A minibinder against 2-C-methyl-D-erythritol 2,4-cyclodiphosphate synthase

The starting design is a helical minibinder of 87 residues that meets its target, 2-C-methyl-D-erythritol 2,4-cyclodiphosphate synthase, with its first two helices and the loop between them.

Target sequence: MSRKPADGDKRRSASARAGAPKKQVARSSSAKKRSAVAAPVTRVFRPRSRDAGPPDLAFRIGHGYDAHRIEAGDGVTLGGVQIPCVWRLIAHSDGDVLIHALCDALLGACALGDIGKFFPDTDAKFKGVDSRELLRDVVARVDDLGYAVVNADLTLISEVPKVAPHVNLMRARLAEDLRVSPGAVNVKATTNERMGHIGRKEGMAGHAVVLIALRGDRSA

Starting binder sequence: MADFDGLTEEEYQVLESVLGSIDDPLTPAQARYVVRVLLRYLNLTPEEKERVARAMEEYIARHEGIGVDEFAEAFRAEVAAARRARR

Computed backbone of the complex, before any changes:
């Protein structure tokens, strides 16, 4: 699995302001248009179709990886949590490497491609976006396919900042967006022991692994 | 309310978070930058921010290098002093 997000993201300021989507994806267009719902009086029974593709897997895994440069700034956003520090992430969005890796893991679990397919950095409506909005959009797509998240495990690789004080809040926010309990989400961090480009504080990286499962009730 | 030497618990966590991301000791330029970052996050009035910024500039100007612990102590003291000053 080739690992480098679209290179264009590296030029953006990580300001999480006016560019954030105004509405959750799952809510903004979710006035479901059931077809005019009027079934014919004598209904011709047709098998329900959930997918036109290959046989459903009861469980699917996905993995995601993301990396961004850092430079002098006044804070980073990781796992949906703003962390005051003397660094900033260089990205088209807020640069949240943990959320971006998680989005790629979810898309990978569904064989839908990667975050760049759905949220290209050439689309101005995603400029400066809060990465939690992207995550909610991806989770809605997973749900539309009949899957629910089971658990997720995330790893930050970075020399800075210290994230241990923020891990529980990250878990809570990610669990909210994934529609699971906080006990289903783990976030951990490690340095690169001062080795290589991460060790030189040129950037940071995130990994995510997710398990999803077919929902038991599909007749909703 | 929780009080950590003149800071709320949340403010103390901000201070620890910012200082945990820098080298020890600070150059004067780094120290000035850290003050700007901290004041962006702390819950101070504009007048209190101005007083802290001025006091910390005087402190920084007297030093060629500043230990992180000494910087933290000085910064907390100036926040407390600015909060005691009434408007």

On binder helix 1, Val14 and Val18 rest against target Pro84, and Ser17 hydrogen-bonds to that proline's backbone. Binder Ser21 touches target Cys85 and Pro161 and forms hydrogen bonds with Val86 and Trp87. In the binder's loop, Ile22 meets target Val86 and Asp23 pairs with target Lys201. Helix 2 brings Tyr33, Val37, Arg40 and Tyr41 to the target's Gly73–Asp74 loop and the stretch from Gln82 to Val86.

The structures and binding effects described here may be plausible, but all are computed and none is measured. Mutations are always in the binder, and each trial is compared with the reference, the best design up to that point.

Trial 1. S17M/S21F is predicted to impair binding severely, and the variant has no reliable placement on the target. Both serines made hydrogen bonds to target backbone, Ser17 at Pro84 and Ser21 at Val86. Methionine and phenylalanine lack the hydroxyl and need more room, which may explain the loss, though their effects cannot be separated.

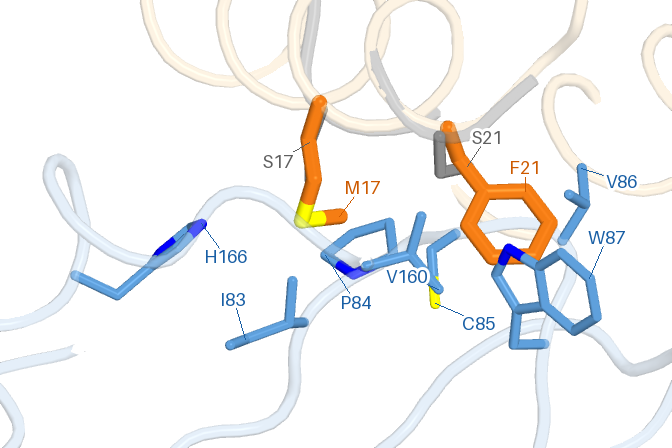
S17M/S21F laid onto the reference pose near target Pro84, Val86 and Trp87, with old side chains gray, new ones orange and target residues blue. The close-ups each come from a single predicted structure, whose polar contacts are dashed; the text counts only contacts that most of the models share.

Trial 2. With Y33V/L42F, predicted binding is greatly impaired. Binder Tyr33 bonded to the backbone of target Gly73 and leaned on Val86, while Leu42 had no lasting target contact. The variant's position is too uncertain to show new contacts. Valine's poor fit to a helix, or internal crowding by phenylalanine, could be responsible.

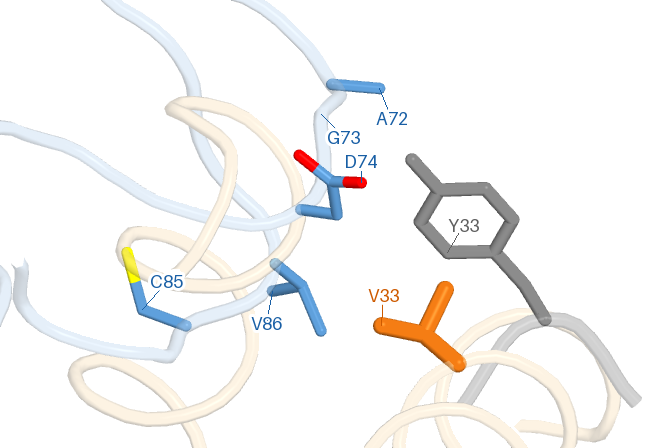
Y33V laid onto the reference pose, with target Gly73 and Val86.

Trial 3. G20R/R40K/Y41W/G65E is predicted to improve binding and becomes the reference. Binder Trp41 keeps the tyrosine's hydrogen bond to the backbone of target Asp74. It gives up a hydrogen bond to Gln82 and packing against Asp74, but its broader ring covers Gln82, Ile83 and Pro84. Lys40 retains the salt bridge to target Asp74 and also lies against it. Arg20 reaches along target Lys162, which glycine only grazed, and position 65 stays clear of the target. Added packing is a plausible cause, but no mutation is isolated.

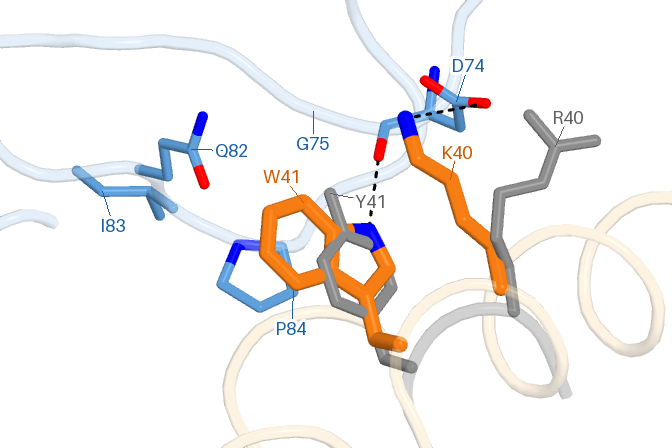
Y41W and R40K with target Asp74, Gln82, Ile83 and Pro84.

Trial 4. V34M/W41K brings a large predicted impairment of binding, with no dependable pose. Binder Val34 only brushed target Val86, whereas Trp41 spanned the Asp74 backbone and the Gln82–Pro84 surface. A thin, charged lysine seems a poor substitute for that flat ring, although Met34 may contribute.

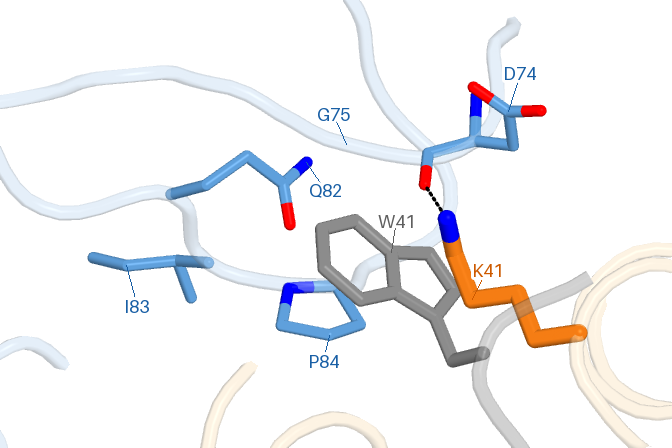
W41K with target Asp74, Gln82 and Pro84.

Trial 5. S21V/W41E is also predicted to impair binding heavily, leaving the complex undefined. Valine cannot make the hydroxyl bond from binder Ser21 to target Val86. Glutamate removes the ring at position 41 and would put negative charge near target Asp74. Either could be enough.

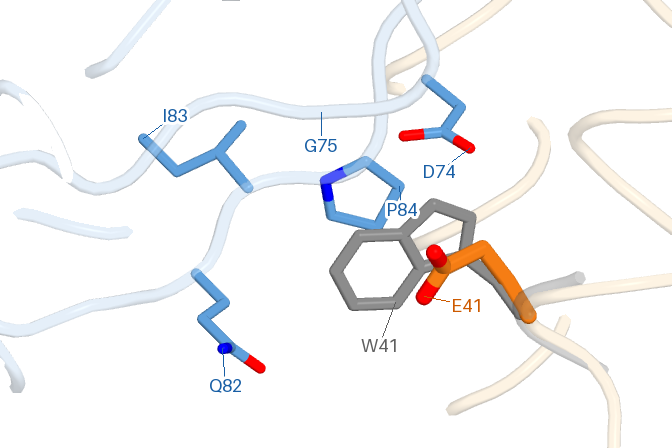
W41E laid onto the reference pose, with target Asp74, Gln82 and Pro84.

Trial 6. For V37Q/K40N, the prediction is sharply impaired binding and no trustworthy arrangement. Both original residues lay against target Asp74. Asparagine is too short and neutral to reproduce the salt bridge of binder Lys40, and glutamine makes a nonpolar contact polar, so the hold on this loop probably weakens.

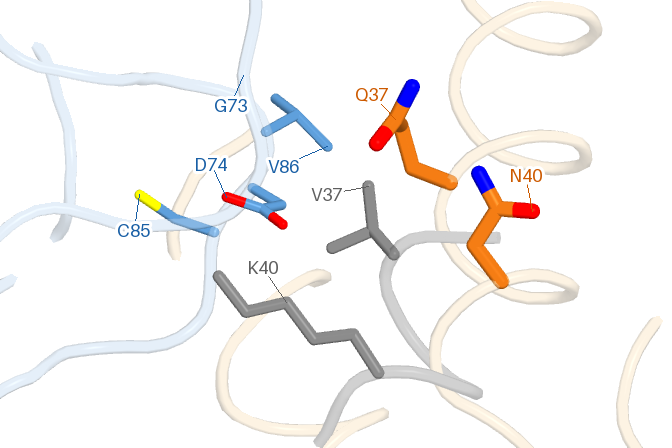
V37Q/K40N with target Asp74 and Val86.

Trial 7. V37L/K40Q is predicted to impair binding greatly, again without a settled pose. This time binder position 37 stays hydrophobic and position 40 stays fairly long, but the charge facing target Asp74 is still gone. That suggests the salt bridge matters, with leucine's extra bulk as another possible cause.

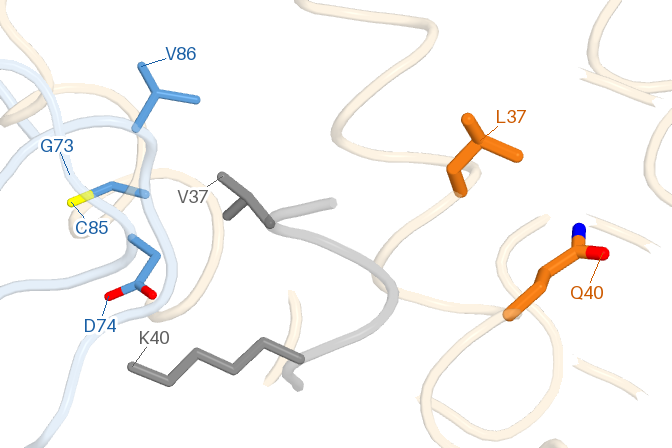
V37L/K40Q laid onto the reference pose, with target Asp74 and Val86.

Trial 8. Under V14L/V18I/R20N/K40G, predicted binding is badly impaired and the binder cannot be placed reliably. The mutations enlarge both valines on target Pro84, shorten the side chain along target Lys162 and remove the charged partner of Asp74. Glycine also tends to destabilize helices. Too much changes to single out a cause.

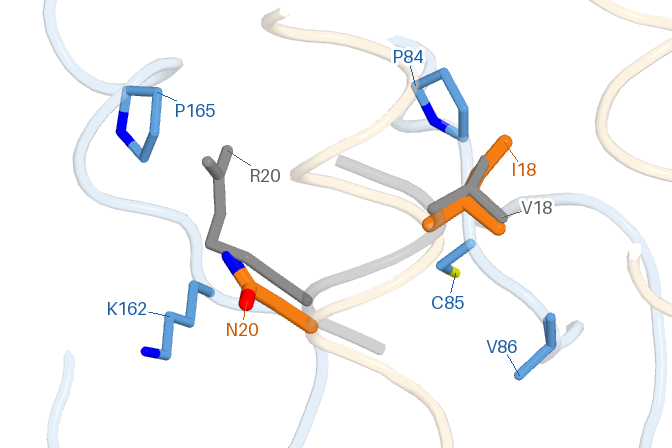
V18I and R20N with target Pro84 and Lys162.

Trial 9. Y33R/K40P is predicted to impair binding drastically, and no credible complex emerges. Proline removes the salt bridge to target Asp74 and probably distorts binder helix 2. Arginine would bring a charge to where the tyrosine ring met target Gly73 and Val86, but its share is unknown.

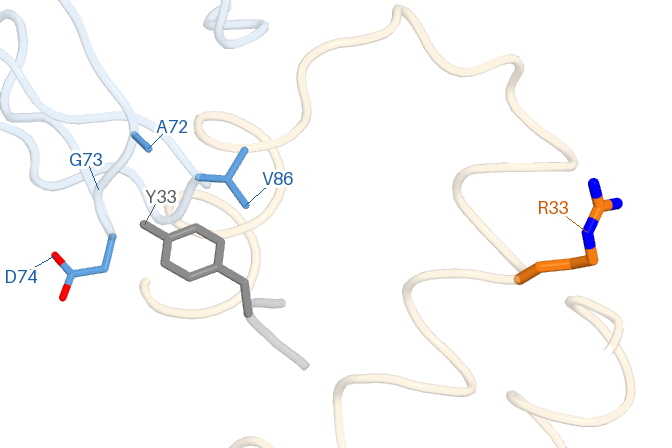
Y33R laid onto the reference pose, with target Gly73 and Val86.

Trial 10. S21A/D23S/Y33F/V34A is predicted to impair binding, though a pose survives. Binder Ala21 touches target Val86 but loses the serine's hydrogen bonds and its Cys85 contact. Phe33 still covers target Gly73 and Val86, without the hydrogen bond, and the faint contacts of positions 23 and 34 vanish. Binder Ser17 and Val18 also let go of target Pro84, suggesting that Ser21 helps to seat helix 1.

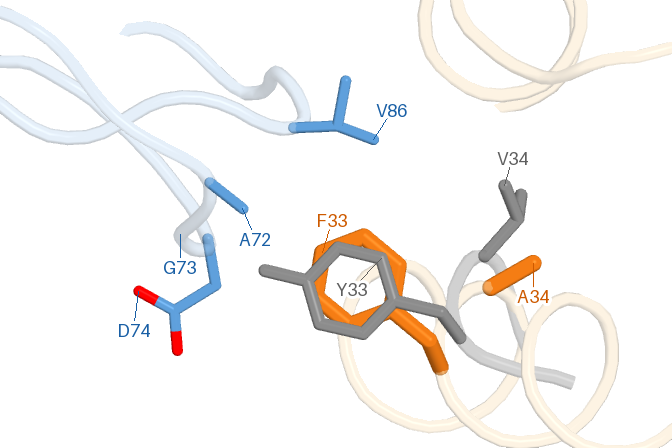
Y33F and V34A with target Gly73 and Val86.

Trial 11. S21G/D23E/V37N/K40R leads to a severe predicted impairment of binding, and the pose becomes uncertain. Glycine strips binder position 21 of its hydroxyl, and asparagine replaces the nonpolar contact of Val37 with target Asp74. These look more disruptive than the other two mutations, which keep their charges; Arg40 already paired with Asp74 in the starting design.

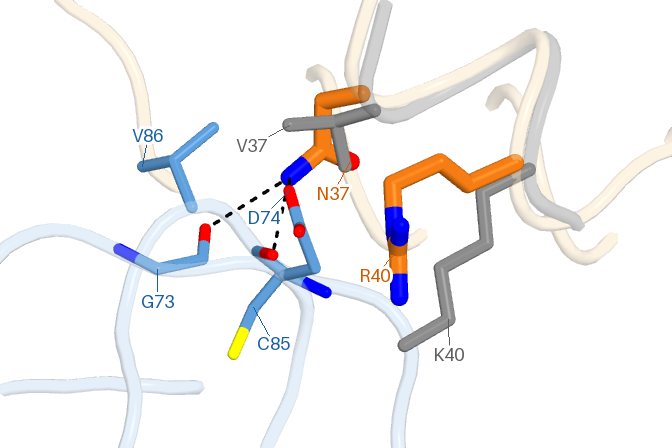
V37N and K40R with target Asp74 and Val86.

Trial 12. Y33K/K40R is predicted to impair binding strongly, with no reliable docking. Since arginine can still pair with target Asp74, suspicion falls on binder Lys33, whose charge may be unwelcome beside target Val86. Arg40 has not been tried alone alongside Trp41, however.

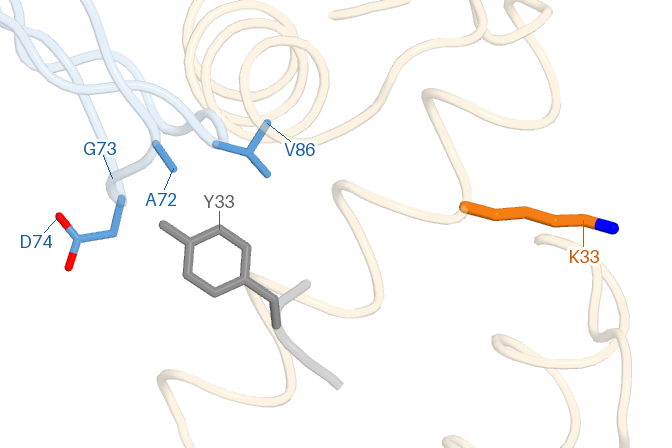
Y33K laid onto the reference pose, with target Gly73 and Val86.

Trial 13. I22A/Y33A is predicted to improve binding greatly and is carried forward as the reference. Binder Ala22 still touches target Val86, Ala33 loses all the tyrosine's target contacts, and Ser21 regains its contact with target Pro161. The contacts do not explain so large a gain. Trimming both side chains may let the binder settle more comfortably around Val86. Evidently the tyrosine's hydrogen bond is dispensable here, so its loss alone is an unlikely explanation for the earlier results at position 33.

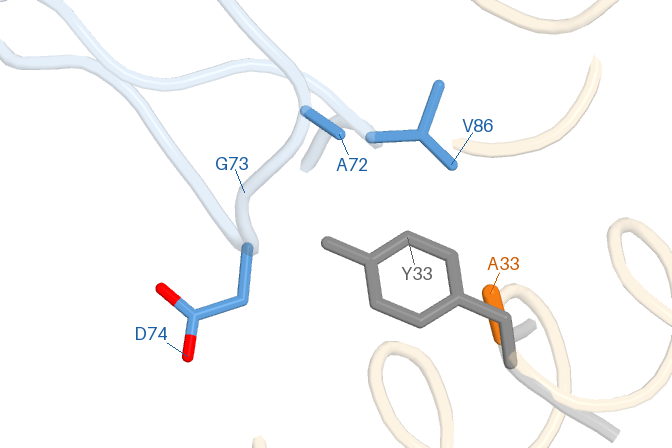
Y33A with target Gly73 and Val86.

Trial 14. With V14I/A22V, binding is predicted to be impaired. Binder Ile14 stays on target Pro84, but Val22 only skims Val86. Binder Ser21 leaves Cys85 and trades its bonds to Val86 and Trp87 for one to the Lys162 backbone. Arg20 gains target Pro165 and Val37 gains Cys85. The binder appears to shift, and the new contacts seem not to repay the old ones.

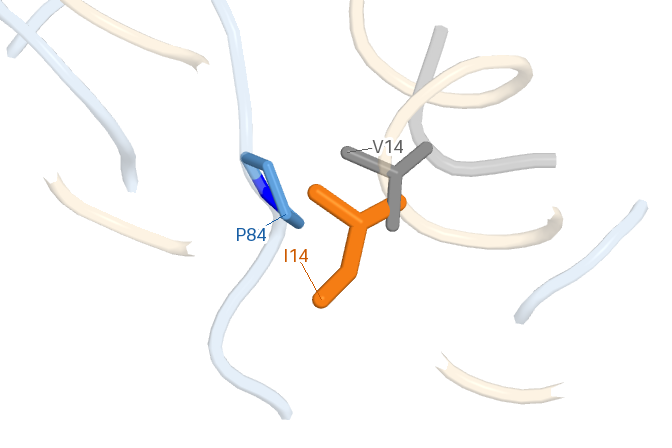
V14I with target Pro84.

Trial 15. V14A/V37A is predicted to impair binding. Binder Ala14 still meets target Pro84, and Ala37 still meets Asp74, but it no longer reaches Val86 as the valine did. Binder Ser21 also loses target Pro161. Alanine probably leaves one or both sites underfilled.

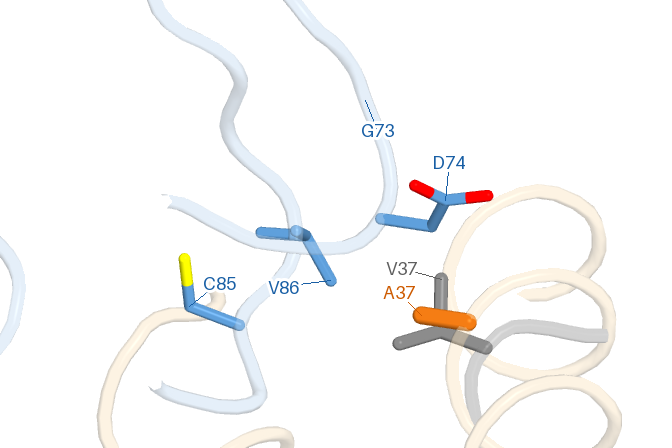
V37A with target Asp74 and Val86.

Trial 16. S17D/E58R gives a predicted improvement in binding and becomes the reference. In place of the serine's bond to the Pro84 backbone, binder Asp17 lies against target Ile83 and Pro84 and hydrogen-bonds to His166, a good partner for a carboxylate. Binder Gln13 also gains target Pro165. Position 58, on helix 3, has no lasting target contact either way, so Asp17 is the likelier cause, though an indirect effect of Arg58 remains possible.

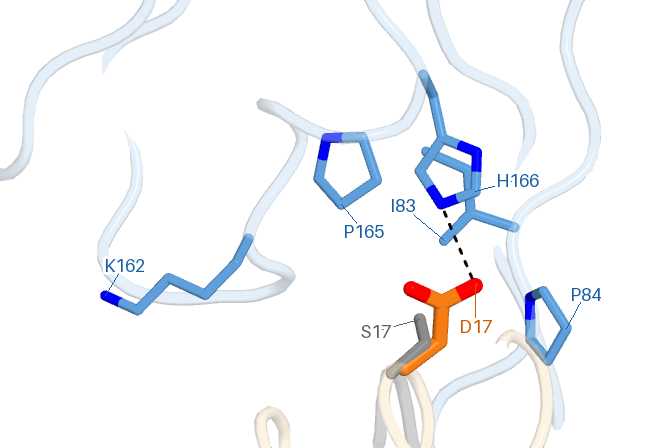
S17D with target Ile83, Pro84 and His166.

Trial 17. The prediction for V14I/V37L is impaired binding. Binder Ile14 keeps target Pro84, and Leu37 adds Cys85 to the valine's contacts with Asp74 and Val86, yet Asp17 loses Pro84. The extra bulk may ease helix 1 out of place. Leu37 does permit a pose here, which points more toward K40Q as the problem in trial 7.

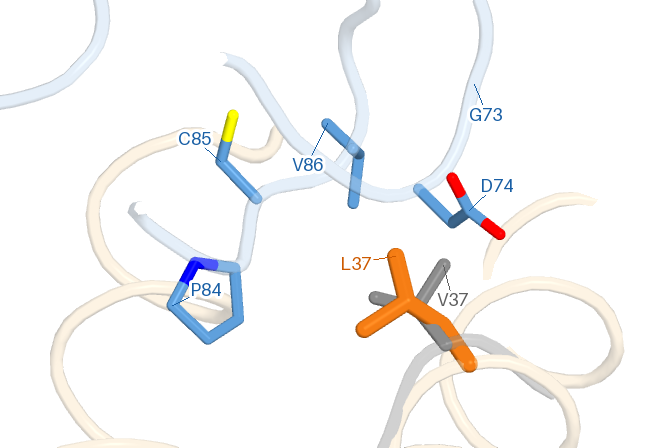
V37L with target Asp74, Cys85 and Val86.

Trial 18. Q13E/S21V/K40R/E47A is predicted to impair binding severely, with no dependable pose. Binder Gln13 touched target Pro165, Lys40 paired with Asp74, and Glu47 had no lasting target contact. Valine again removes the hydroxyl of Ser21 and adds a branch close to target backbone, making it a likely but unisolated cause.

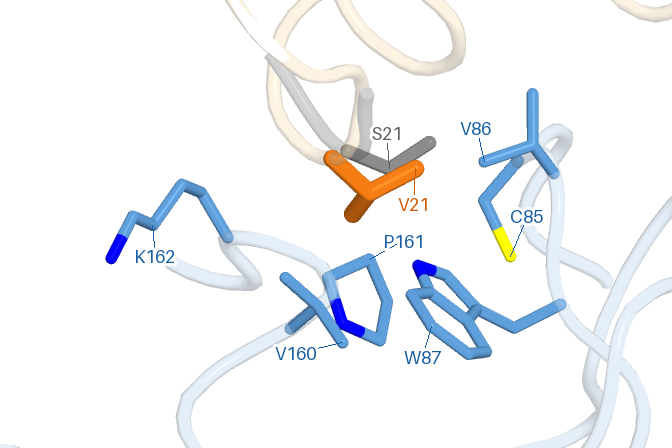
S21V laid onto the reference pose, with target Cys85, Val86, Trp87 and Pro161.

The best design is that of trial 16, carrying S17D/G20R/I22A/Y33A/R40K/Y41W/E58R/G65E. It is predicted to bind far better than the start, with a confidently modelled interface.

Final binder sequence: MADFDGLTEEEYQVLEDVLRSADDPLTPAQARAVVRVLLKWLNLTPEEKERVARAMERYIARHEEIGVDEFAEAFRAEVAAARRARR

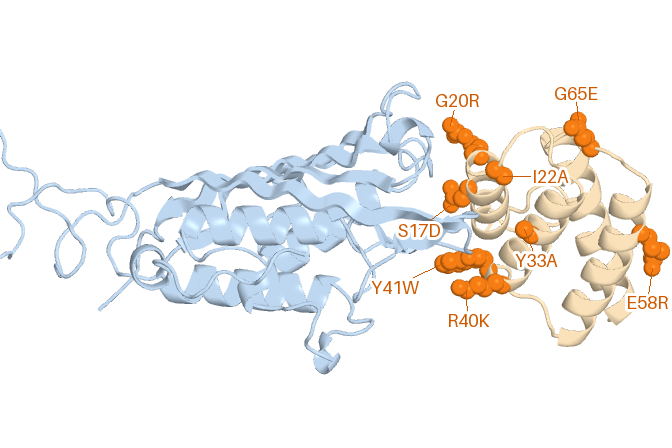
The final complex, with the target pale blue, the binder pale orange and side chains that differ from the start as orange spheres.

The predictions favor a binder that holds the target's Gln82–Trp87 stretch and Asp74 loop together. On helix 1, they favor serine at 21, bonded to the Val86–Trp87 backbone, aspartate at 17 facing His166, and valines at 14 and 18 on Pro84. Gln13, Arg20 and Asp23 add contacts with target Pro165, Lys162 and Lys201. On helix 2, they favor valine at 37, lysine at 40 against Asp74, and a broad aromatic with a hydrogen-bond donor, best tryptophan, at 41. Near target Val86, alanines at 22 and 33 are preferred as a pair.

The predictions argue against replacing Ser21, removing the positive charge at 40, placing a charge at 33 or 41, making 37 polar, or resizing the valines at 14 and 37. Every trial changed several residues, so these preferences are inferred from combinations.